The target is a 2Fe-2S ferredoxin-type domain-containing protein from Comamonadaceae, possibly one domain of a longer chain. Proteins of this family carry an iron-sulfur cluster held by cysteines and typically serve in electron transfer.

Target sequence: MAVWRVTLGVGGPTFDAPEDQPLMRSAEAAGWPMASSCRNGTCRTCMQRMLSGEVRYRIDWPGVLAEERREGWVLPCVAHPAADIVLE

The binder is a 92-residue helical minibinder.

Starting binder sequence: SPYPVEQLDGKTKEELLEFVWNQQSEEVQEKYLEKKKNEGITLEEFLKEDFDKDEMIRHFEKEVKKYKEGTELRDYFEKQREFWRRVKKALQ

Backbone model:
Amino acid sequence: MAVWRVTLGVGGPTFDAPEDQPLMRSAEAAGWPMASSCRNGTCRTCMQRMLSGEVRYRIDWPGVLAEERREGWVLPCVAHPAADIVLE
Amino acid sequence: SPYPVEQLDGKTKEELLEFVWNQQSEEVQEKYLEKKKNEGITLEEFLKEDFDKDEMIRHFEKEVKKYKEGTELRDYFEKQREFWRRVKKALQ
């Protein structure tokens, strides 16, 4: 099981994020709350921009459009890390 | 490819509830399994209790109003609004 490093804003604090859980769960465990509502990947309240890195989704219908994915938009409540990540 | 609301056509209530369940995140699914074990609740009871369907509908209604008809995001939010309206009706 891979554990990735997530950085909150360039030059900001970091936390460890195991690949087998969503970014939001790892952030909360490290003391960094994120905006959320549905926590099922549909309402988009948690949406943030990833400046670098990679995520994967384990649900069939994440509420992020193909163009948004290409621009780095992610849903931390359901996005699993697949690389070291820098969030905007 | 089709949105989740498009998968609801022709489903029985039980098939709809199972479909809704399978679209939830691992966190939501874990919460149900814990409640089933500790409280003996059914999937239908959990979906009634765990989801504020009116809040979901209101959220998507608000988002629809931000986008021009025919845009991809407006279509997404309209379909999510209809999905939760159908779930709410099935659970009444």

The site on the target is built mostly from loops. One stretch runs from R39 to R44, and another from R58 to L65 with W61 exposed within it. D20, Q21, P22 and H80 lie in further loops, while R25 and A66 sit in helices. The surface therefore offers an aromatic ring, several positive charges and a good deal of exposed backbone. In the starting design, the binder's P4 and Q23 pack on W61, E26 and E30 form salt bridges with R58 and R25, and helices 4 and 5 cover T42, C43, R44 and L65. Structures and binding outcomes alike are computed, the outcomes being derived from interfaces in predicted structures rather than from measurement.

The first variant carries the mutations F60->Y, E72->Y and F77->L. Predicted binding is reduced relative to the starting design, which remains the working design. F60, on helix 4, packs on T42 and C43, whereas Y60 keeps only T42. On helix 5, Y72 loses the contact that E72 makes with L65, and L77 packs on T42 instead of R44. The binder also sits differently on the target, so the loss cannot be assigned to one residue; the poorer cover of C43 and L65 may contribute.

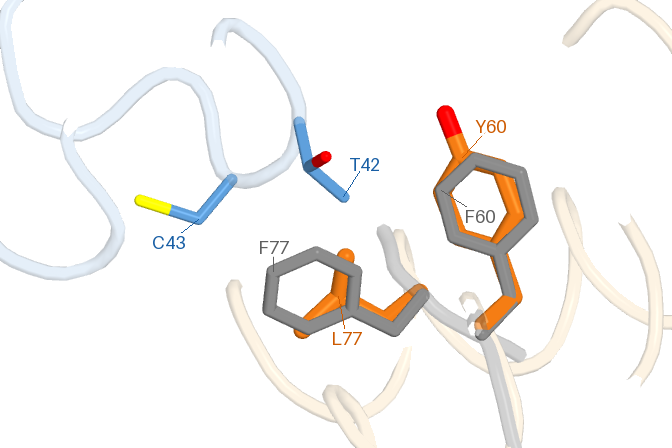
F60->Y and F77->L near target residues T42 and C43, with the old side chains in gray, the new ones in orange, the target in blue, and the old binder laid onto the new pose. The close-ups each come from a single predicted structure, whose polar contacts are dashed; the text goes by what most predictions agree on, which may be fewer bonds.

The next variant combines P4->L, in the N-terminal loop, with F60->W on helix 4. The modelled interaction becomes much weaker, and the working design is kept. Before the change, P4 packs on W61 and F60 on T42 and C43. Afterwards the prediction offers no trustworthy placement of the binder, so no new contacts can be read. The larger tryptophan may be too bulky for the space that F60 fills, though P4->L is an equally open suspect.

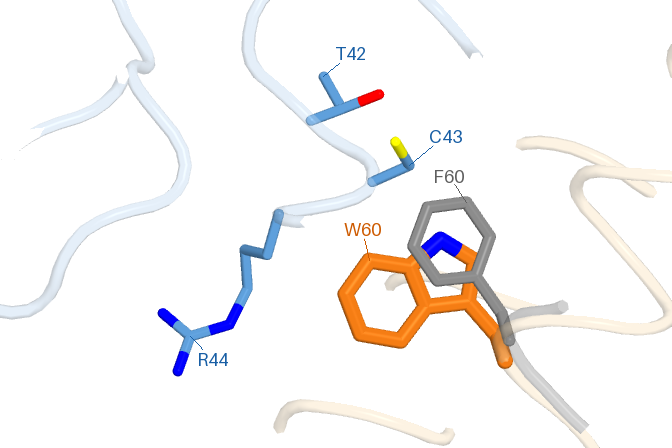
F60->W near T42, C43 and R44 of the target, with the variant laid onto the earlier design's pose.

Q23->N, D75->A and Q80->N are then introduced together. The variant is predicted to bind far more weakly, and none of the three mutations is carried forward. Q23, on helix 1, packs on W61, and Q80, on helix 5, packs on T42; D75 has no steady contact with the target. Asparagine is shorter than glutamine, so both contacts may lose reach, but the binding mode is too uncertain to show it.

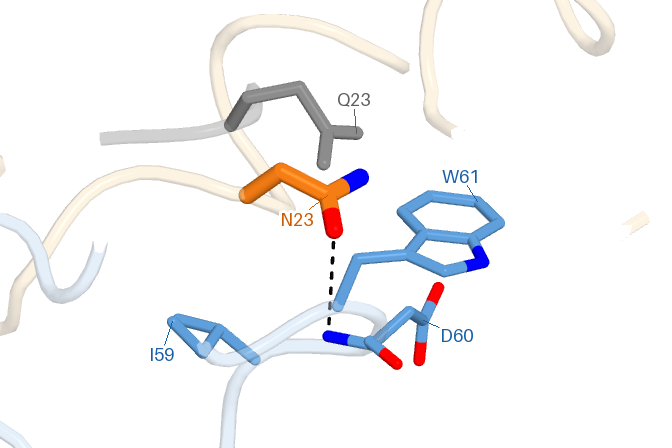
Q23->N near I59, D60 and W61 of the target.

A further variant carries S1->A, Y3->S and E55->A. Predicted affinity decreases, and the working design stands. S1 and Y3 only graze W61 and E55 only grazes S37, yet the effects appear elsewhere. S3 now packs on W61, as does Y76, which also reaches P62, and L73 gains R44. Against this, Q24 loses its H-bond to N40, M56 its packing on C38, and H59 its H-bond to the backbone of C43. These losses fit the poorer outcome, although the contacts do not show which mutation causes them.

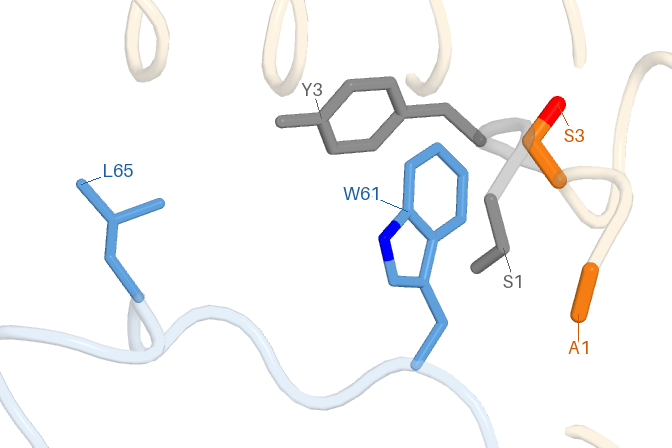
S1->A and Y3->S near W61 and L65 of the target.

P2->I, E55->N and F60->K come next. Together they are predicted to destabilize the complex strongly, so the working design is unchanged. P2 and E55 make only marginal contacts, with W61 and S37 respectively, whereas F60 packs on T42 and C43. No dependable pose emerges for the variant. A plausible reason is that K60 puts a positive charge where an aromatic ring had been packed, but its companions are not tested separately.

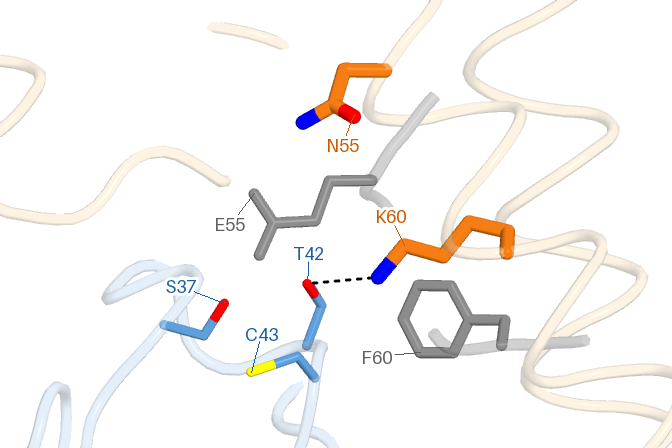
E55->N and F60->K near S37, T42 and C43 of the target.

The following variant pairs V28->Y on helix 2 with E72->V on helix 5. Predicted binding is reduced, and neither mutation is kept. V28 lightly touches R39, a contact that Y28 does not hold steadily. V72 still packs on L65, as E72 does, and Q23 even gains an H-bond to the backbone of W61. The listed contacts do not account for the decline.

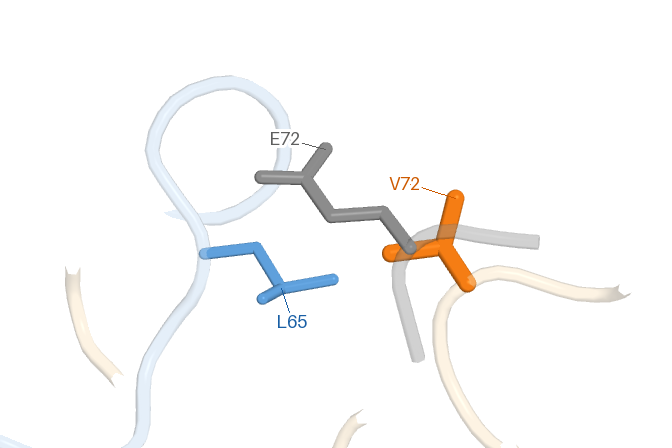
E72->V near L65 of the target.

H59->F, on helix 4, is next combined with K79->F, on helix 5. Predicted binding is improved, and both mutations enter the working design. F59 still packs on C43 but gives up the H-bond that H59 makes to the backbone there. K79 has no steady contact, while F79 packs on W61. Y76 now forms an H-bond to the backbone of W61, L73 packs on R44, and N22 and D60 pair backbone to backbone. Some contacts disappear, among them the Q24 H-bond to N40 and the packing of M56 on C38 and of F60 on C43. The new aromatic contact between F79 and W61 probably helps, though the share of each mutation is unresolved.

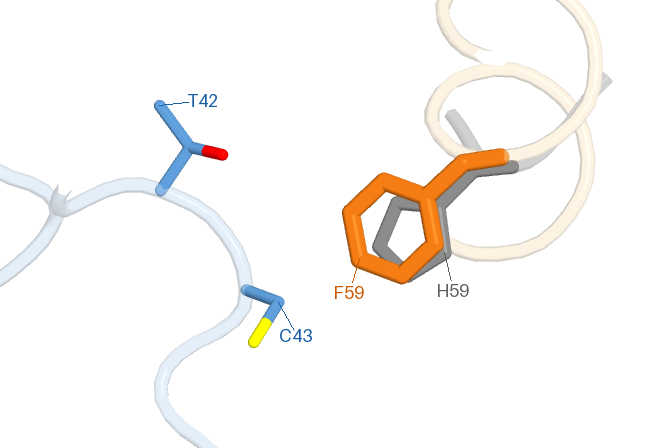
H59->F near T42 and C43 of the target, with the old binder laid onto the new pose.

From this design, S25->F and F79->D are made together. The modelled interaction weakens greatly, and the working design keeps S25 and F79. S25, in the loop between helices 1 and 2, forms an H-bond to the backbone of R39, which phenylalanine's side chain cannot do. F79 packs on W61, and aspartate replaces that nonpolar ring with a charge. Either loss could matter, but the predicted placement is too unsure to separate them.

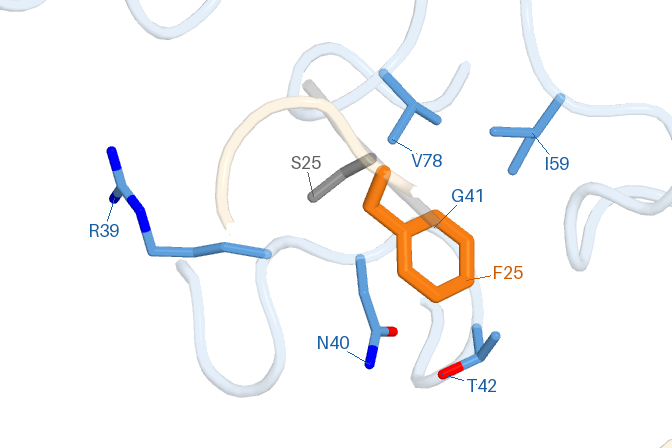
S25->F near R39, N40, G41, T42, I59 and V78 of the target.

Two helix 5 mutations follow, E72->Q and Q80->V. The variant is predicted to bind more weakly, and the working design stays as it is. Q72 packs on L65 just as E72 does. V80 packs on T42, where Q80 had only brushed T42 and W61, and Y76 and F77 gain contacts with T42 and R44. The backbone H-bond between N22 and D60 is lost. With more packing gained than lost, the contacts leave the result largely unexplained.

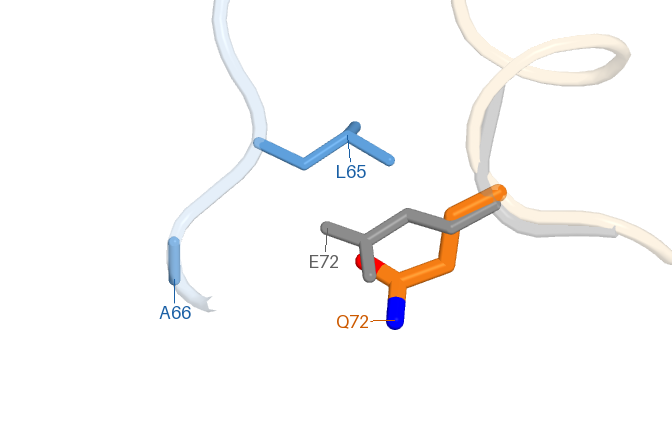
E72->Q near L65 and A66 of the target.

F19->L, Q23->N and E26->D are now combined. Predicted affinity increases, and all three mutations are carried forward. On helix 1, L19 retains the packing of F19 on W61. Q23 packs on D60 and W61; N23 does the same and adds H-bonds from its side chain to D60 and to the backbone of D60 and W61. On helix 2, D26 preserves every contact of E26, namely packing on P22, a salt bridge with R58 and an H-bond to H80. Q24 gains a backbone H-bond to R58, while the N22 link to D60 is lost. The added polar contacts of N23 are the likeliest source of the gain, though the three mutations are not separated.

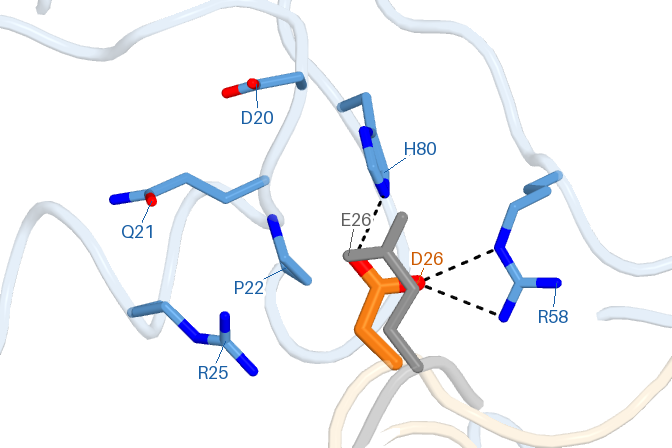
E26->D near D20, Q21, P22, R25, R58 and H80 of the target.

The next variant carries D26->N, E72->F and L73->I. It is predicted to destabilize the complex markedly, and the working design is retained. N26 still packs on P22 and forms an H-bond to R58, but the salt bridge and the H-bond to H80 are gone, as is the backbone H-bond from Q24 to R58. F72 and I73 keep the packing of the residues they replace. Losing the negative charge opposite R58 is a reasonable partial explanation, with the other two mutations still in question.

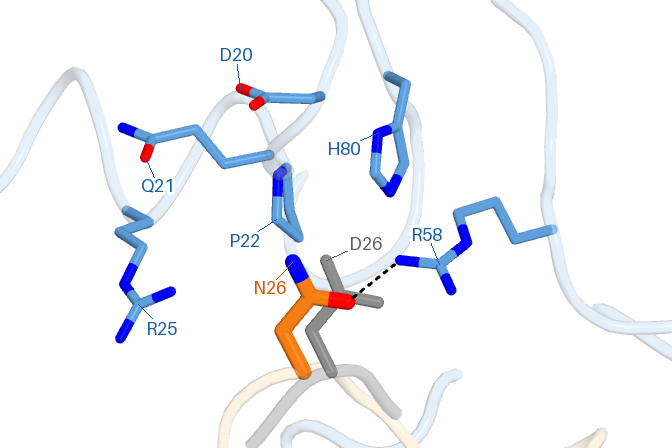
D26->N near D20, Q21, P22, R25, R58 and H80 of the target.

L8->F, in the N-terminal loop, is then joined with K53->P on helix 4. The variant is predicted to bind more tightly, and it becomes the working design. L8 has no steady contact with the target, whereas F8 packs on W61. Residue 53 touches nothing on the target before or after. N22 also gains a backbone H-bond to R58. The extra aromatic contact with W61 plausibly contributes, but an indirect effect of P53 on the binder itself cannot be excluded.

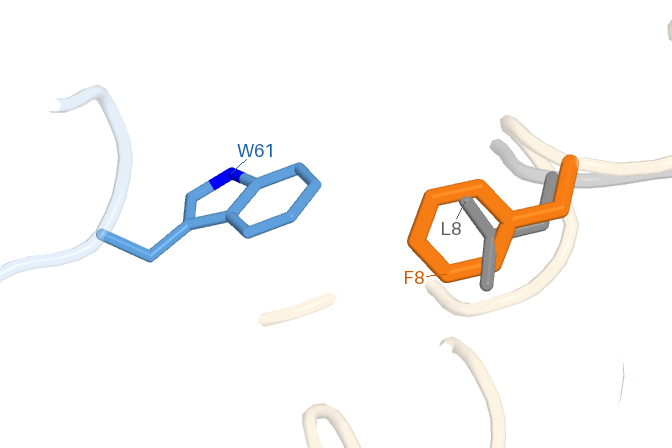
L8->F near W61 of the target.

Three helix 5 mutations come together in the following variant, L73->F, Y76->L and F79->Y. Predicted binding is greatly reduced, and none is kept. In the working design L73 packs on R44 and L65, and F79 packs on W61. Y76 packs on W61, P62 and G63 and forms H-bonds to the backbone of W61 and G63. No pose can be relied on after the change. Leucine has no polar group with which to replace the tyrosine H-bonds, which may be part of the cause.

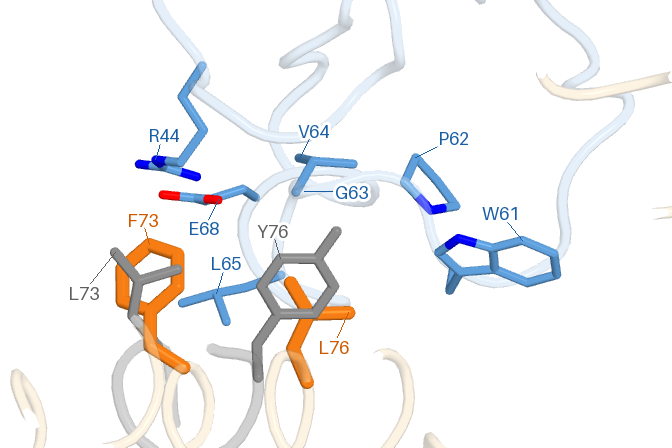
L73->F and Y76->L near R44, W61, P62, G63, V64, L65 and E68 of the target.

D26->E, E27->Y and F83->Q are tried next. Predicted binding is essentially unchanged, and the working design is left as it was. E26 holds P22 and H80 but loses the salt bridge with R58. Y27 packs on R39, where E27 only grazes R25, and Q83 merely touches W61, on which F83 packs. Elsewhere, F8 loses its packing on W61 and N23 its H-bond to the W61 backbone, while Q7 packs on W61, Q24 bonds to N40 and S25 to the backbone of R39. Gains and losses appear to offset one another.

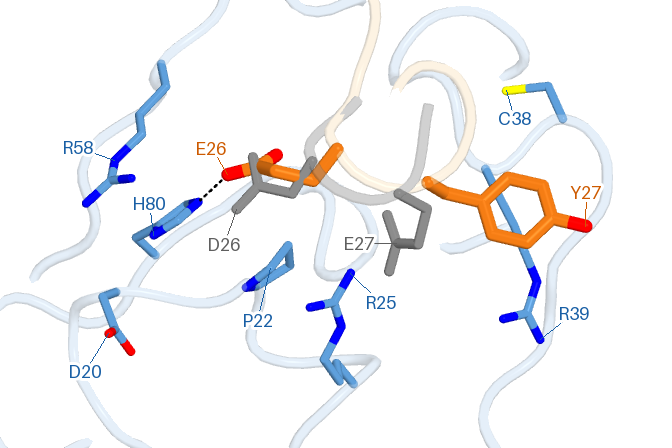
D26->E and E27->Y near D20, P22, R25, C38, R39, R58 and H80 of the target.

E27->V and E30->Y, on helix 2, are combined with L73->I on helix 5. The modelled interaction becomes far weaker, so the working design persists. E30 forms a salt bridge with R25, and Y30 has no steady contact in its place. V27 also loses the slight touch on R25, while I73 packs on R44 and L65 as before. The backbone H-bonds from N22 and Q24 to R58 vanish too. Removing negative charge near R25 fits the decline, without proving that E30->Y alone is responsible.

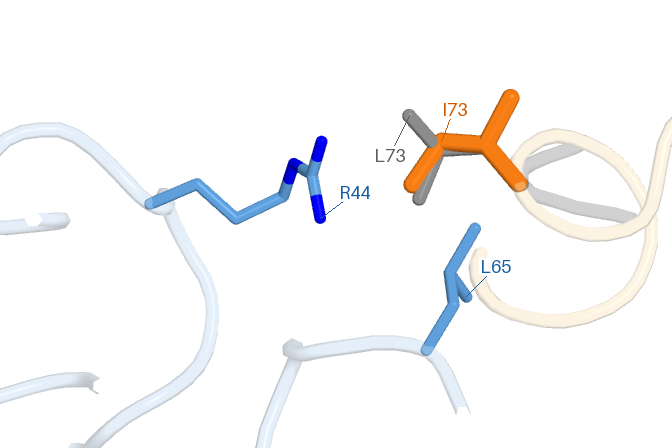
L73->I near R44 and L65 of the target.

The next pair is E72->W and Y76->H, both on helix 5. A large drop in predicted affinity follows, and neither mutation is adopted. E72 packs on L65, and Y76 combines packing on W61, P62 and G63 with H-bonds to the backbone of W61 and G63. The variant's placement is too uncertain for its contacts to be trusted. Histidine is polar but smaller than tyrosine, so it may not fill the same space; the bulk of W72 is another possible cause.

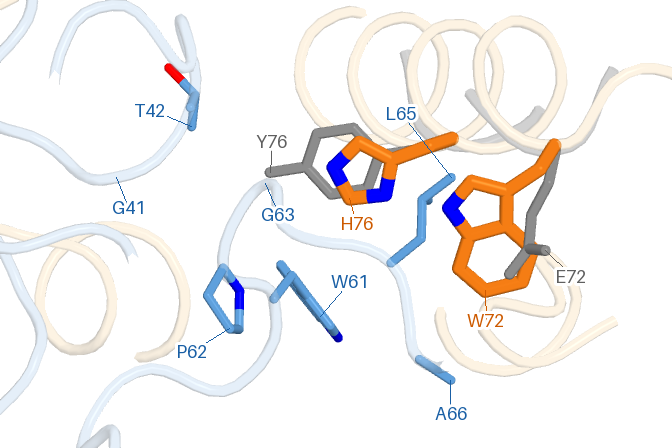
E72->W and Y76->H near G41, T42, W61, P62, G63, L65 and A66 of the target, with the variant laid onto the earlier design's pose.

D26->Y and F79->Y are then made together. The variant is predicted to bind much more weakly, and the working design does not change. Y26 packs on Q21, P22 and R25 but forms neither the salt bridge with R58 nor the H-bond to H80. Y79 still packs on W61 and adds an H-bond to it. The backbone H-bonds from N22 and Q24 to R58 are lost. Since position 79 keeps its contact, the missing acid at 26 is the more visible deficit, though not an isolated one.

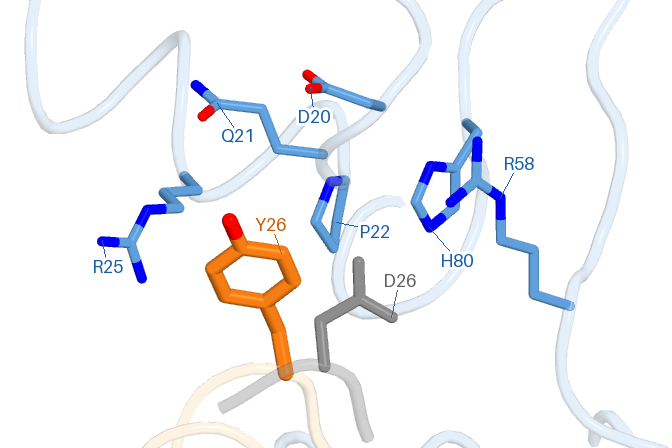
D26->Y near D20, Q21, P22, R25, R58 and H80 of the target.

Another variant brings together Q7->M, N23->P and Q29->R. Predicted binding falls sharply, and the working design is retained. M7 packs on W61, which Q7 only skims, and R29 loses a faint contact with R58. P23 gives up all the H-bonds of N23 to D60 and W61, leaving light touches on N40, G41, T42 and I59. F8 and L19 also come away from W61, and N22 loses R58. Proline's side chain cannot form H-bonds, which probably accounts for some of the loss.

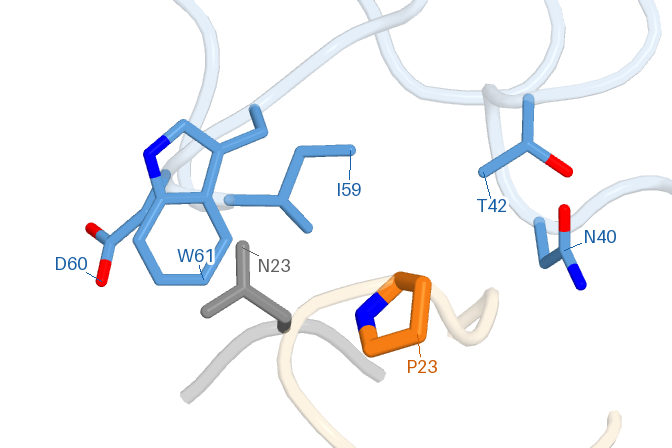
N23->P near N40, T42, I59, D60 and W61 of the target.

The best design overall is therefore the one that gained L8->F and K53->P, on top of H59->F, K79->F, F19->L, Q23->N and E26->D. It is predicted to bind far more tightly than the starting design.

Final binder sequence: SPYPVEQFDGKTKEELLELVWNNQSDEVQEKYLEKKKNEGITLEEFLKEDFDPDEMIRFFEKEVKKYKEGTELRDYFEFQREFWRRVKKALQ

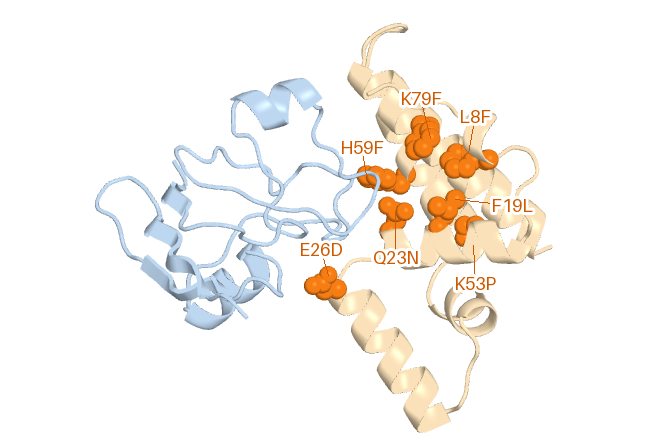
The whole final complex, with the target in pale blue, the binder in pale orange, and the side chains that differ from the start as orange spheres.

Taken together, the predictions favor a binder that surrounds the target's W61 with nonpolar side chains. F8, L19, F79 and F83 do this in the final design. F79 is the best supported, since its arrival accompanies a gain; variants with aspartate or tyrosine there fare much worse, always alongside other mutations. F83 looks less critical, because glutamine is tolerated in one combination.

Around this core, the predictions favor side chains that bond to the target's exposed backbone. N23 reaches D60 and W61, and proline there is best avoided. Asparagine at 23 is no guarantee, however, since the same mutation belongs to a failed combination in the starting design. Y76 both packs and forms H-bonds, and neither leucine nor histidine is a promising substitute.

Acids suit the positive patches. D26 faces R58 and H80, and E30 faces R25. Asparagine or tyrosine at 26, and tyrosine at 30, appear only in much weaker variants, whereas glutamate at 26 is compatible with unchanged binding.

On helix 4, phenylalanine is favored at 59 and 60, near C43 and T42; tyrosine, tryptophan and lysine at 60 all accompany losses. On helix 5, E72 and L73 are best left alone. Every replacement tried at either position coincides with weaker predicted binding, even where packing on L65 survives, so contact alone does not explain their value. Because every variant carries at least two mutations, these preferences are guides for further design and not isolated effects.